Q: The target is the signal recognition particle 19 kDa protein from Thermoprotei: MNFFPKRILWLSYFDPNIPRRLGRRIPKKSLIRRPRPEEILEACKSLGIKCEINKEKRYPRLWYQESFMITAYYDGKKTELIKSLLKILQNIIRK

The starting binder is a nanobody, numbered sequentially along its chain: EVQLVESGGGLVQAGGSLRLSCVASGIDVDLSKLAWYRQPPGNERDWVATILPVGTTYADSVKGRFTVSRDNAKNTLYLQMNSLEPEDTATYYCWDRRNKIWGQGTLVTVSS

In silico complex, binder last:
Amino acid sequence: MNFFPKRILWLSYFDPNIPRRLGRRIPKKSLIRRPRPEEILEACKSLGIKCEINKEKRYPRLWYQESFMITAYYDGKKTELIKSLLKILQNIIRK
Amino acid sequence: EVQLVESGGGLVQAGGSLRLSCVASGIDVDLSKLAWYRQPPGNERDWVATILPVGTTYADSVKGRFTVSRDNAKNTLYLQMNSLEPEDTATYYCWDRRNKIWGQGTLVTVSS
């Protein structure tokens, strides 16, 4: 069993339809829509990274939307993880 | 079928430099998590470095001396090794964790 540090991400990080002040951490035009939780898990699997979705926890400023917490077990930089997942998601959602 | 083929190994004097290549087929290196490992003579394979689509990590023993990069047009992963020491002598392997595929390895010998 590999014990990597937990990196907390939010689904809203990957939502092109919200402003950065509300949680977006990707360029606005980098995806055509917010990924589904299943697509996040697929991207994690592609990188051999364990990820878990918690649908009971929501991003505070977006409580009225589905903005679930993602726990990723990854020992590198969080910004690099976000960008790596984005590259995979671009292949899954928009090629 | 996924295949990884390493090359670029050889004999080099201590303090020298060498660049290893890992040519991939069946995967896109730009979208993959890949790693370099090395196996010193008579020892187990040791982790050297990992590359993701964005970002790299290194073992402490090689940090600052080794650099991983890739050329997406050639679907090739590189390991630039500088300031080589005799302790770097090993067979170097590329590893794809997702598909559980090793390359055949390339031998690097660092002489005093």

How does it sit on the target?

A: The model cannot place it with confidence. All structures and outcomes here are computed predictions, untested by experiment.

Q: Does the binder's CDR1 substitution Leu31Lys make it bind more or less avidly?

A: Less avidly, the model predicts. A hydrophobic side chain becomes positively charged, but neither version has a reliable placement to explain the loss. The start remains the running best.

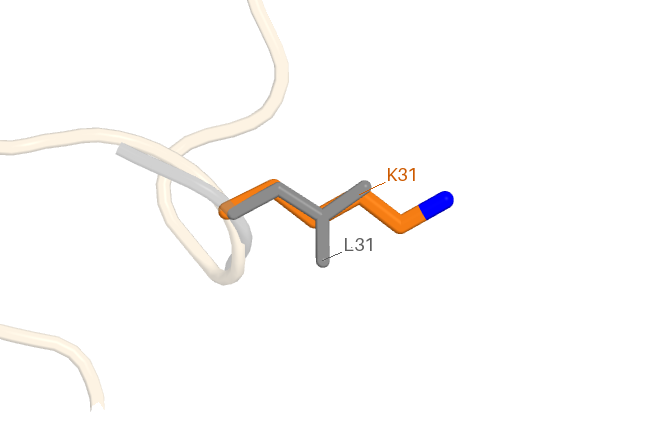
Leu31Lys, with the old binder overlaid on the new pose; close-ups show the old side chain gray, the new orange and any nearby target residues blue. Here and below, any dashes link polar atoms that lie close in one sampled model; some don't hold up in repeat predictions, and the text doesn't count them.

Q: Summarise the consequence of Asp30Ser, next door in CDR1.

A: Reduced predicted binding. A negative charge gives way to a small hydroxyl side chain, and the pose stays uncertain.

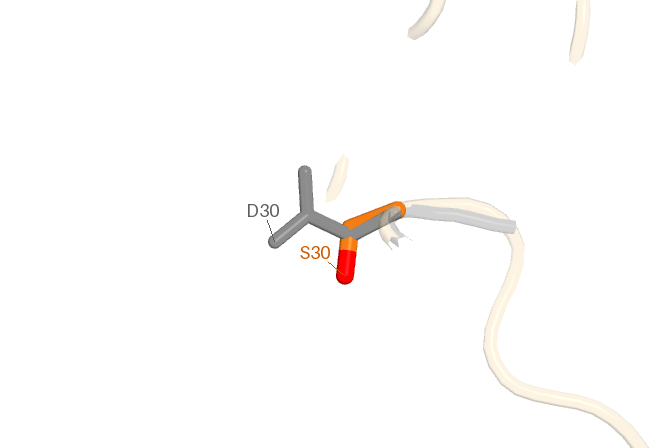
Asp30Ser, with the old binder overlaid on the new pose.

Q: Is binding gained or reduced with Leu31Gln?

A: Reduced, in the prediction. A neutral polar side chain also falls short of leucine, with no dependable contacts to say why.

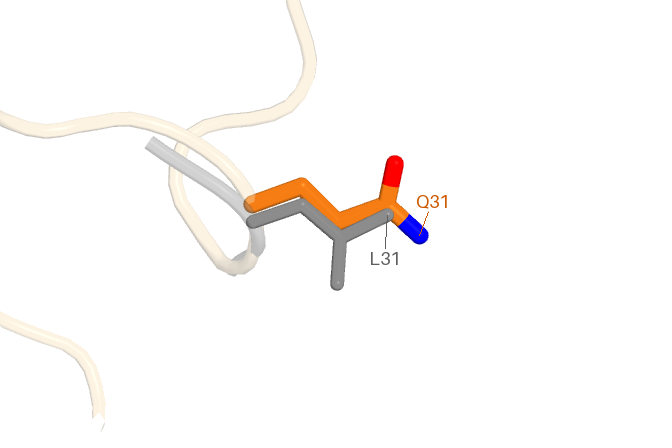
Leu31Gln, with the old binder overlaid on the new pose.

Q: Does Pro53Asn, in CDR2, lower affinity?

A: Yes, predicted affinity falls. Removing proline generally loosens a backbone, but the docking is too uncertain to establish a cause.

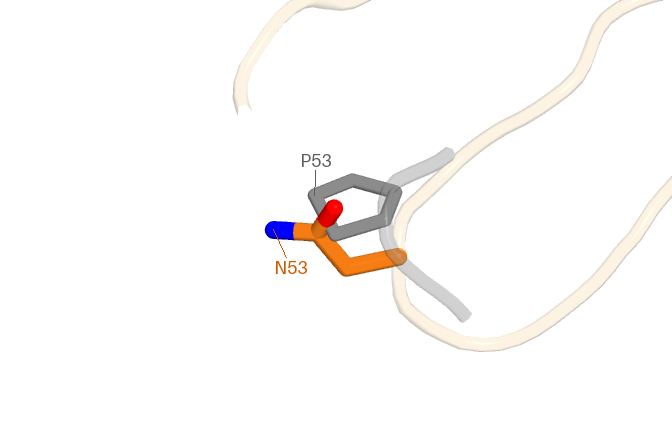
Pro53Asn, with the old binder overlaid on the new pose.

Q: If the binder carried Leu31Val, would binding get stronger?

A: No, it is expected to weaken. Valine is hydrophobic but shorter, so hydrophobicity alone seems insufficient here. The binder still has no settled position.

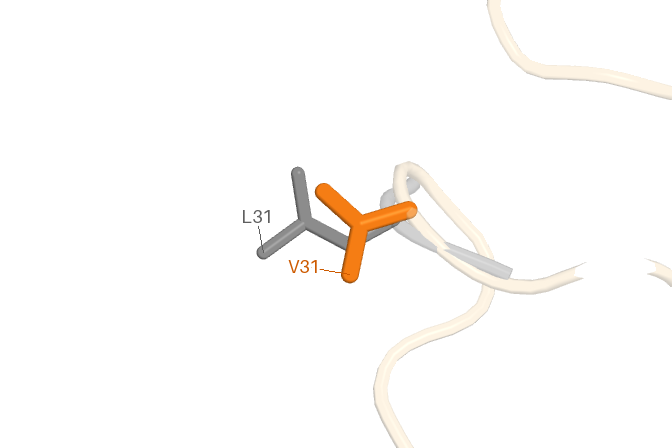
Leu31Val, with the old binder overlaid on the new pose.

Q: Does the CDR3 variant Arg98Glu bind more or less avidly?

A: Less avidly, as modelled. The charge is reversed, but neither pose is trustworthy enough to identify a partner.

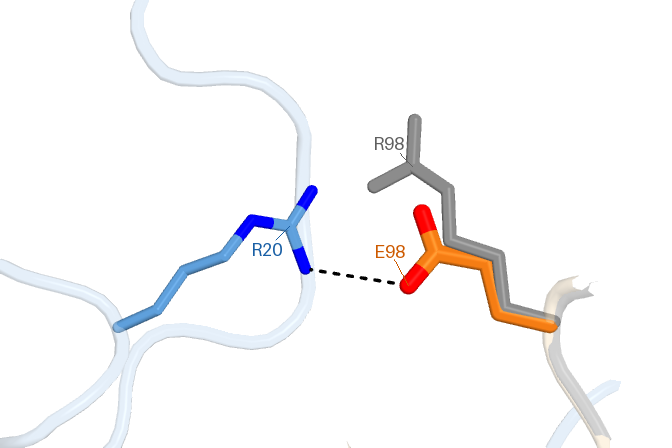
Arg98Glu near target Arg20, with the old binder overlaid on the new pose.

Q: What is the consequence of Leu31His?

A: Reduced computed binding, again without a credible pose. Like lysine, glutamine and valine, histidine's polar ring trails leucine.

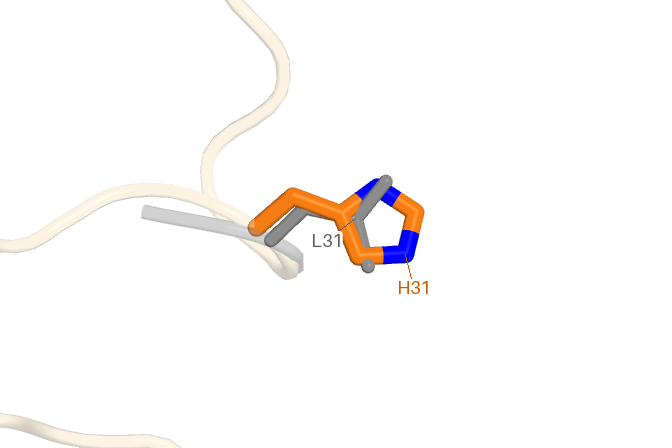
Leu31His, with the old binder overlaid on the new pose.

Q: Is binding gained or reduced with Val54Phe, in CDR2?

A: Predicted binding is reduced. A bulky ring replaces a compact side chain, and the placement remains doubtful. None of the substitutions so far is kept.

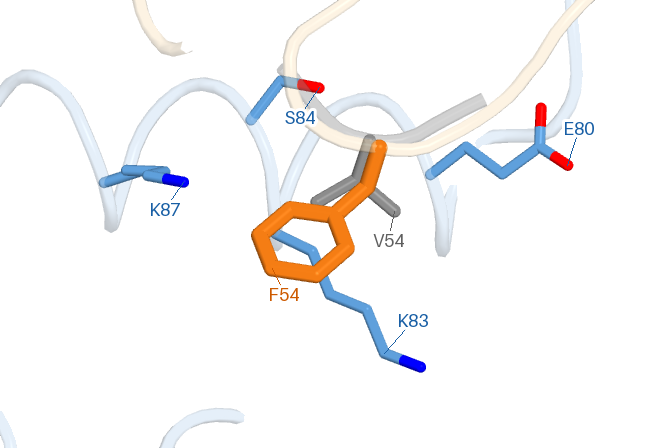
Val54Phe with target Glu80, Lys83, Ser84 and Lys87.

Q: Does Thr57Ser, also in CDR2, reduce affinity?

A: No, predicted affinity rises, and this becomes the running best. The binder now takes a definite position, yet Ser57 has no consistent contact with the target. Losing a methyl group may help indirectly, through the loop's shape, but the contacts do not explain the gain.

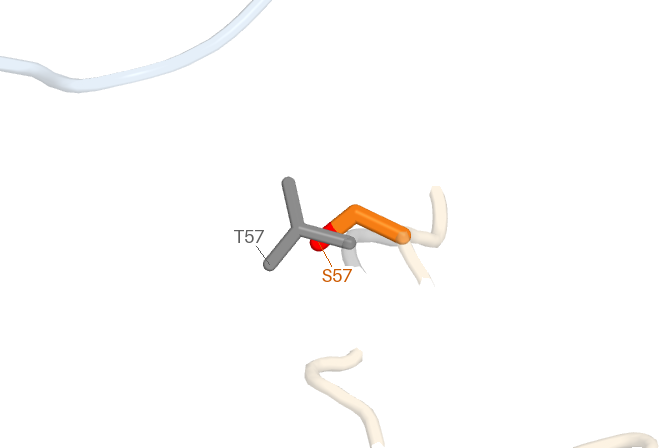
Thr57Ser, with no target residue close enough to draw.

Q: If the running best carried Leu52Met, in CDR2, would binding strengthen?

A: Yes, the predicted gain is large, and the substitution is kept. Leu52 rests against Tyr74 in a target loop, while Met52 also reaches Leu47 on a target helix. Its flexible, unbranched chain probably fits this hydrophobic patch better.

The neighbours shift too. Binder Pro53 gains a backbone hydrogen bond to target Lys87 and leaves target Ile88, while binder Arg98 loses its hydrogen bond to target Ser46.

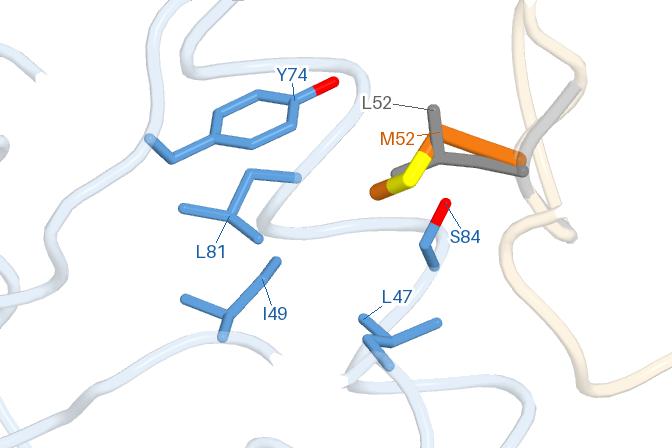
Leu52Met with target Leu47, Ile49, Tyr74, Leu81 and Ser84.

Q: Does the Arg98Pro variant bind more or less avidly than the running best?

A: About equally, by prediction, so arginine stays. Arg98 lies against target Ser46, and proline adds target Leu47 and Gly48. However, binder Arg97 stops packing against Gly48, so the changes may cancel.

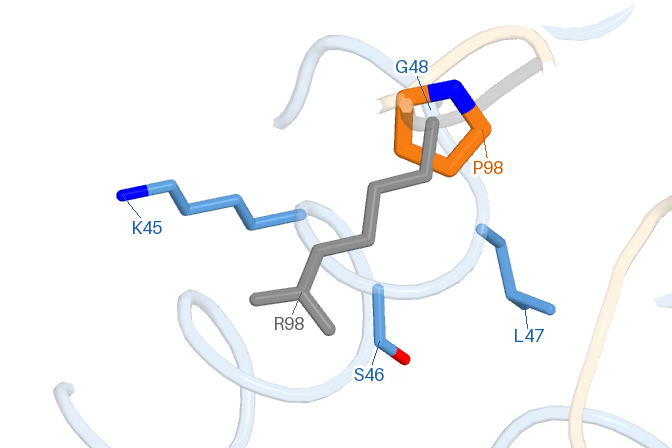
Arg98Pro with target Lys45, Ser46, Leu47 and Gly48.

Q: Summarise the consequence of Pro53Arg.

A: Greatly reduced predicted binding, so it is dropped. Pro53 nestles against target Leu47, Ser84 and Lys87, with its backbone hydrogen-bonded to Lys87. With arginine, the model can no longer place the binder reliably. Since asparagine also fares worse, proline's compact, rigid ring probably matters, and a positive charge beside Lys87 may add to the cost.

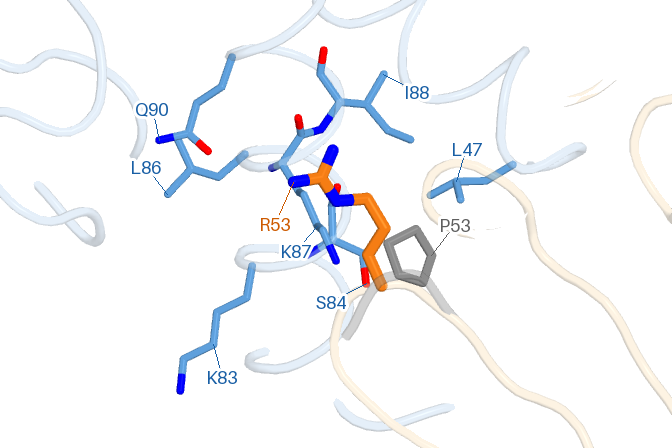
Pro53Arg overlaid on the earlier design's pose, near target Leu47, Ser84, Lys87 and Ile88.

Q: Is binding gained or reduced with Asp30Met?

A: Reduced, the model says, and it is not kept. Asp30 forms a salt bridge with target Lys87, whereas methionine finds no lasting partner. Binder Pro53 also loses its hydrogen bond to that lysine. Binder Val54 now touches Lys87, and the like charge of framework Arg70 is no longer near it, but these changes apparently do not compensate.

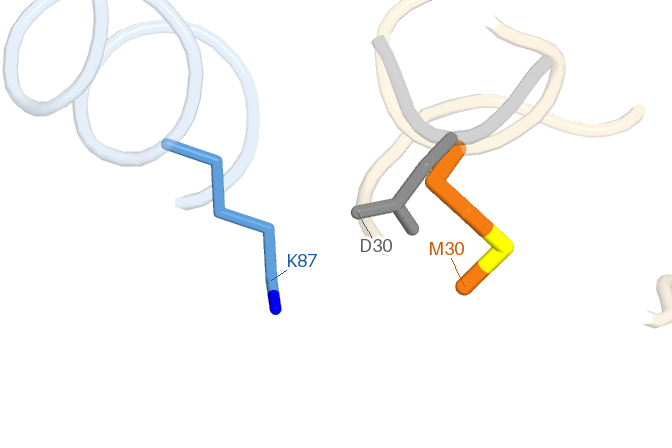
Asp30Met with target Lys87.

Q: Does Asp30Gln reduce affinity?

A: Yes, computed affinity decreases, so aspartate stays. Glutamine makes no stable contact, and both the salt bridge and Pro53's hydrogen bond to target Lys87 disappear. Serine, methionine and glutamine all lack the negative charge, which suggests that this position needs it.

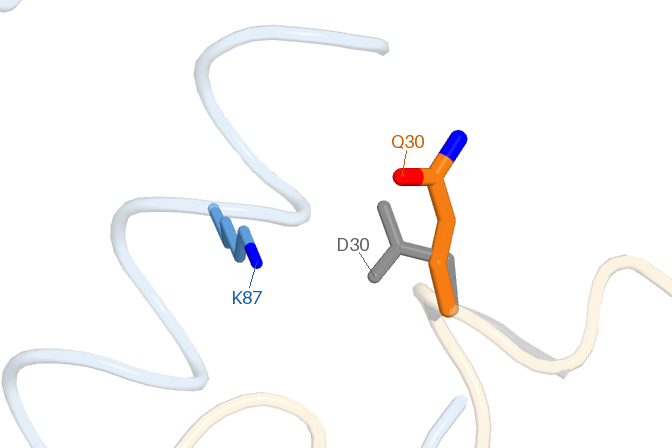
Asp30Gln with target Lys87.

Q: If the binder carried Met52Tyr, would binding get stronger?

A: No, it is predicted to weaken greatly, so methionine stays. Tyrosine keeps the contact with target Tyr74 but loses Leu47. In CDR3, Arg98 regains its hydrogen bond to target Ser46, but Arg97 loses its packing against target Phe4 and Gly48 and its hydrogen bond to the Gly48 backbone. The rigid ring may change how the whole binder sits.

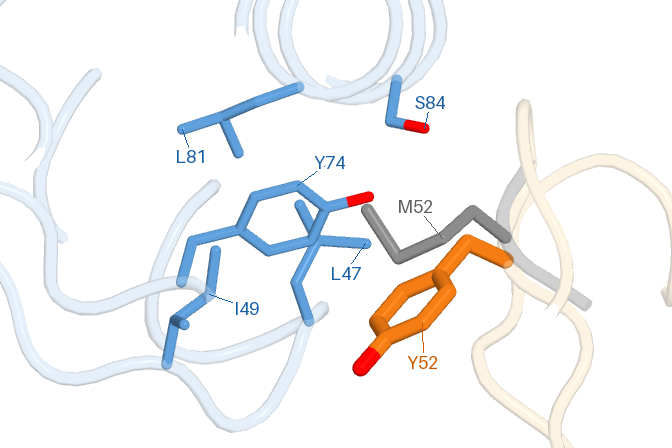
Met52Tyr with target Leu47, Ile49, Tyr74, Leu81 and Ser84.

Q: Does the CDR1 variant Lys33Asn bind more or less avidly?

A: More avidly, in the model, and it becomes the running best. Lys33 only leans against target Leu47. Asparagine keeps that contact and adds a hydrogen bond to the Leu47 backbone, which probably suits a short, neutral amide. Binder Met52 no longer touches Leu47, so that contact is apparently dispensable here.

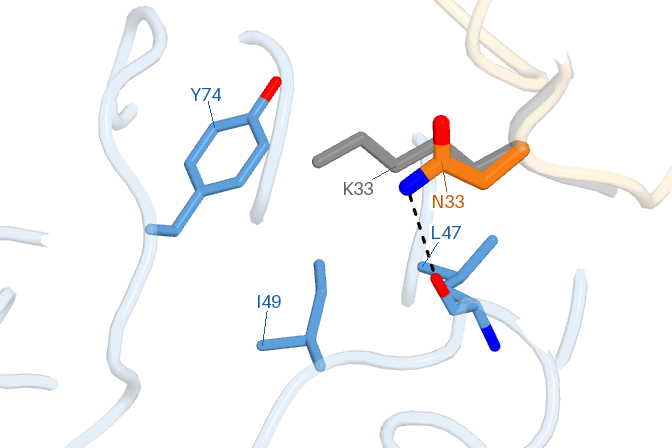
Lys33Asn with target Leu47, Ile49 and Tyr74.

Q: What is the consequence of Thr56Val, in CDR2?

A: Essentially unaltered predicted binding, so threonine stays. Both side chains merely graze target Glu80, which probably explains why exchanging a hydroxyl for a methyl matters little.

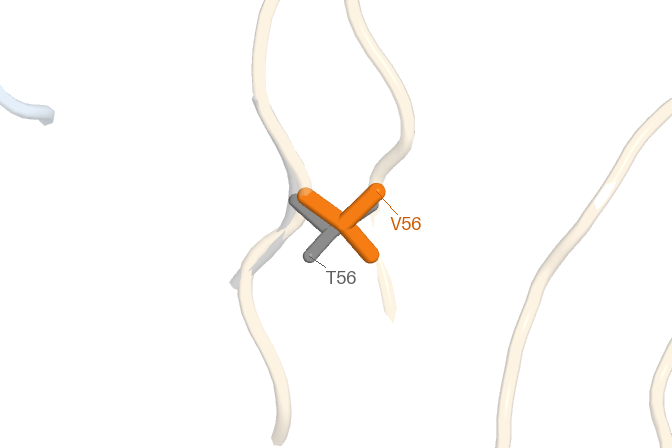
Thr56Val, with no target residue close enough to draw.

Q: Which design is best overall?

A: The one combining Thr57Ser, Leu52Met and Lys33Asn, which has a confidently modelled interface and far better predicted binding than the start: EVQLVESGGGLVQAGGSLRLSCVASGIDVDLSNLAWYRQPPGNERDWVATIMPVGTSYADSVKGRFTVSRDNAKNTLYLQMNSLEPEDTATYYCWDRRNKIWGQGTLVTVSS

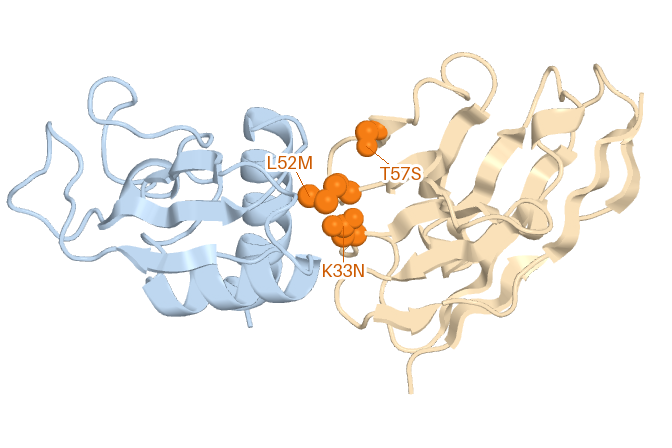
The final complex, with the target pale blue, the binder pale orange and side chains that differ from the start as orange spheres.

Q: What does this target want from a binder?

A: Along the target helix bearing Lys87, the predictions favor a negative charge at binder position 30 to pair with that lysine. They also favor leucine at 31, against Lys87, Ile88 and Asn91, and proline at 53, against Leu47, Ser84 and Lys87. Binder Val54 packs against Lys83 and Ser84, with a backbone hydrogen bond to Ser84.

Around target Leu47, they favor a short amide at binder position 33 to bond to the backbone, and a flexible methionine at 52 against Tyr74. Binder Arg97 lies against Phe4 and hydrogen-bonds to the Gly48 backbone, though no substitution tests it. Serine is preferred to threonine at 57 despite making no steady contact, while 56 tolerates valine and 98 tolerates proline.

The predictions argue against removing the charge at 30, replacing Pro53 or putting tyrosine at 52. Replacing Leu31 and introducing Phe54 or Glu98 also look unfavorable, though that evidence comes only from designs with uncertain poses.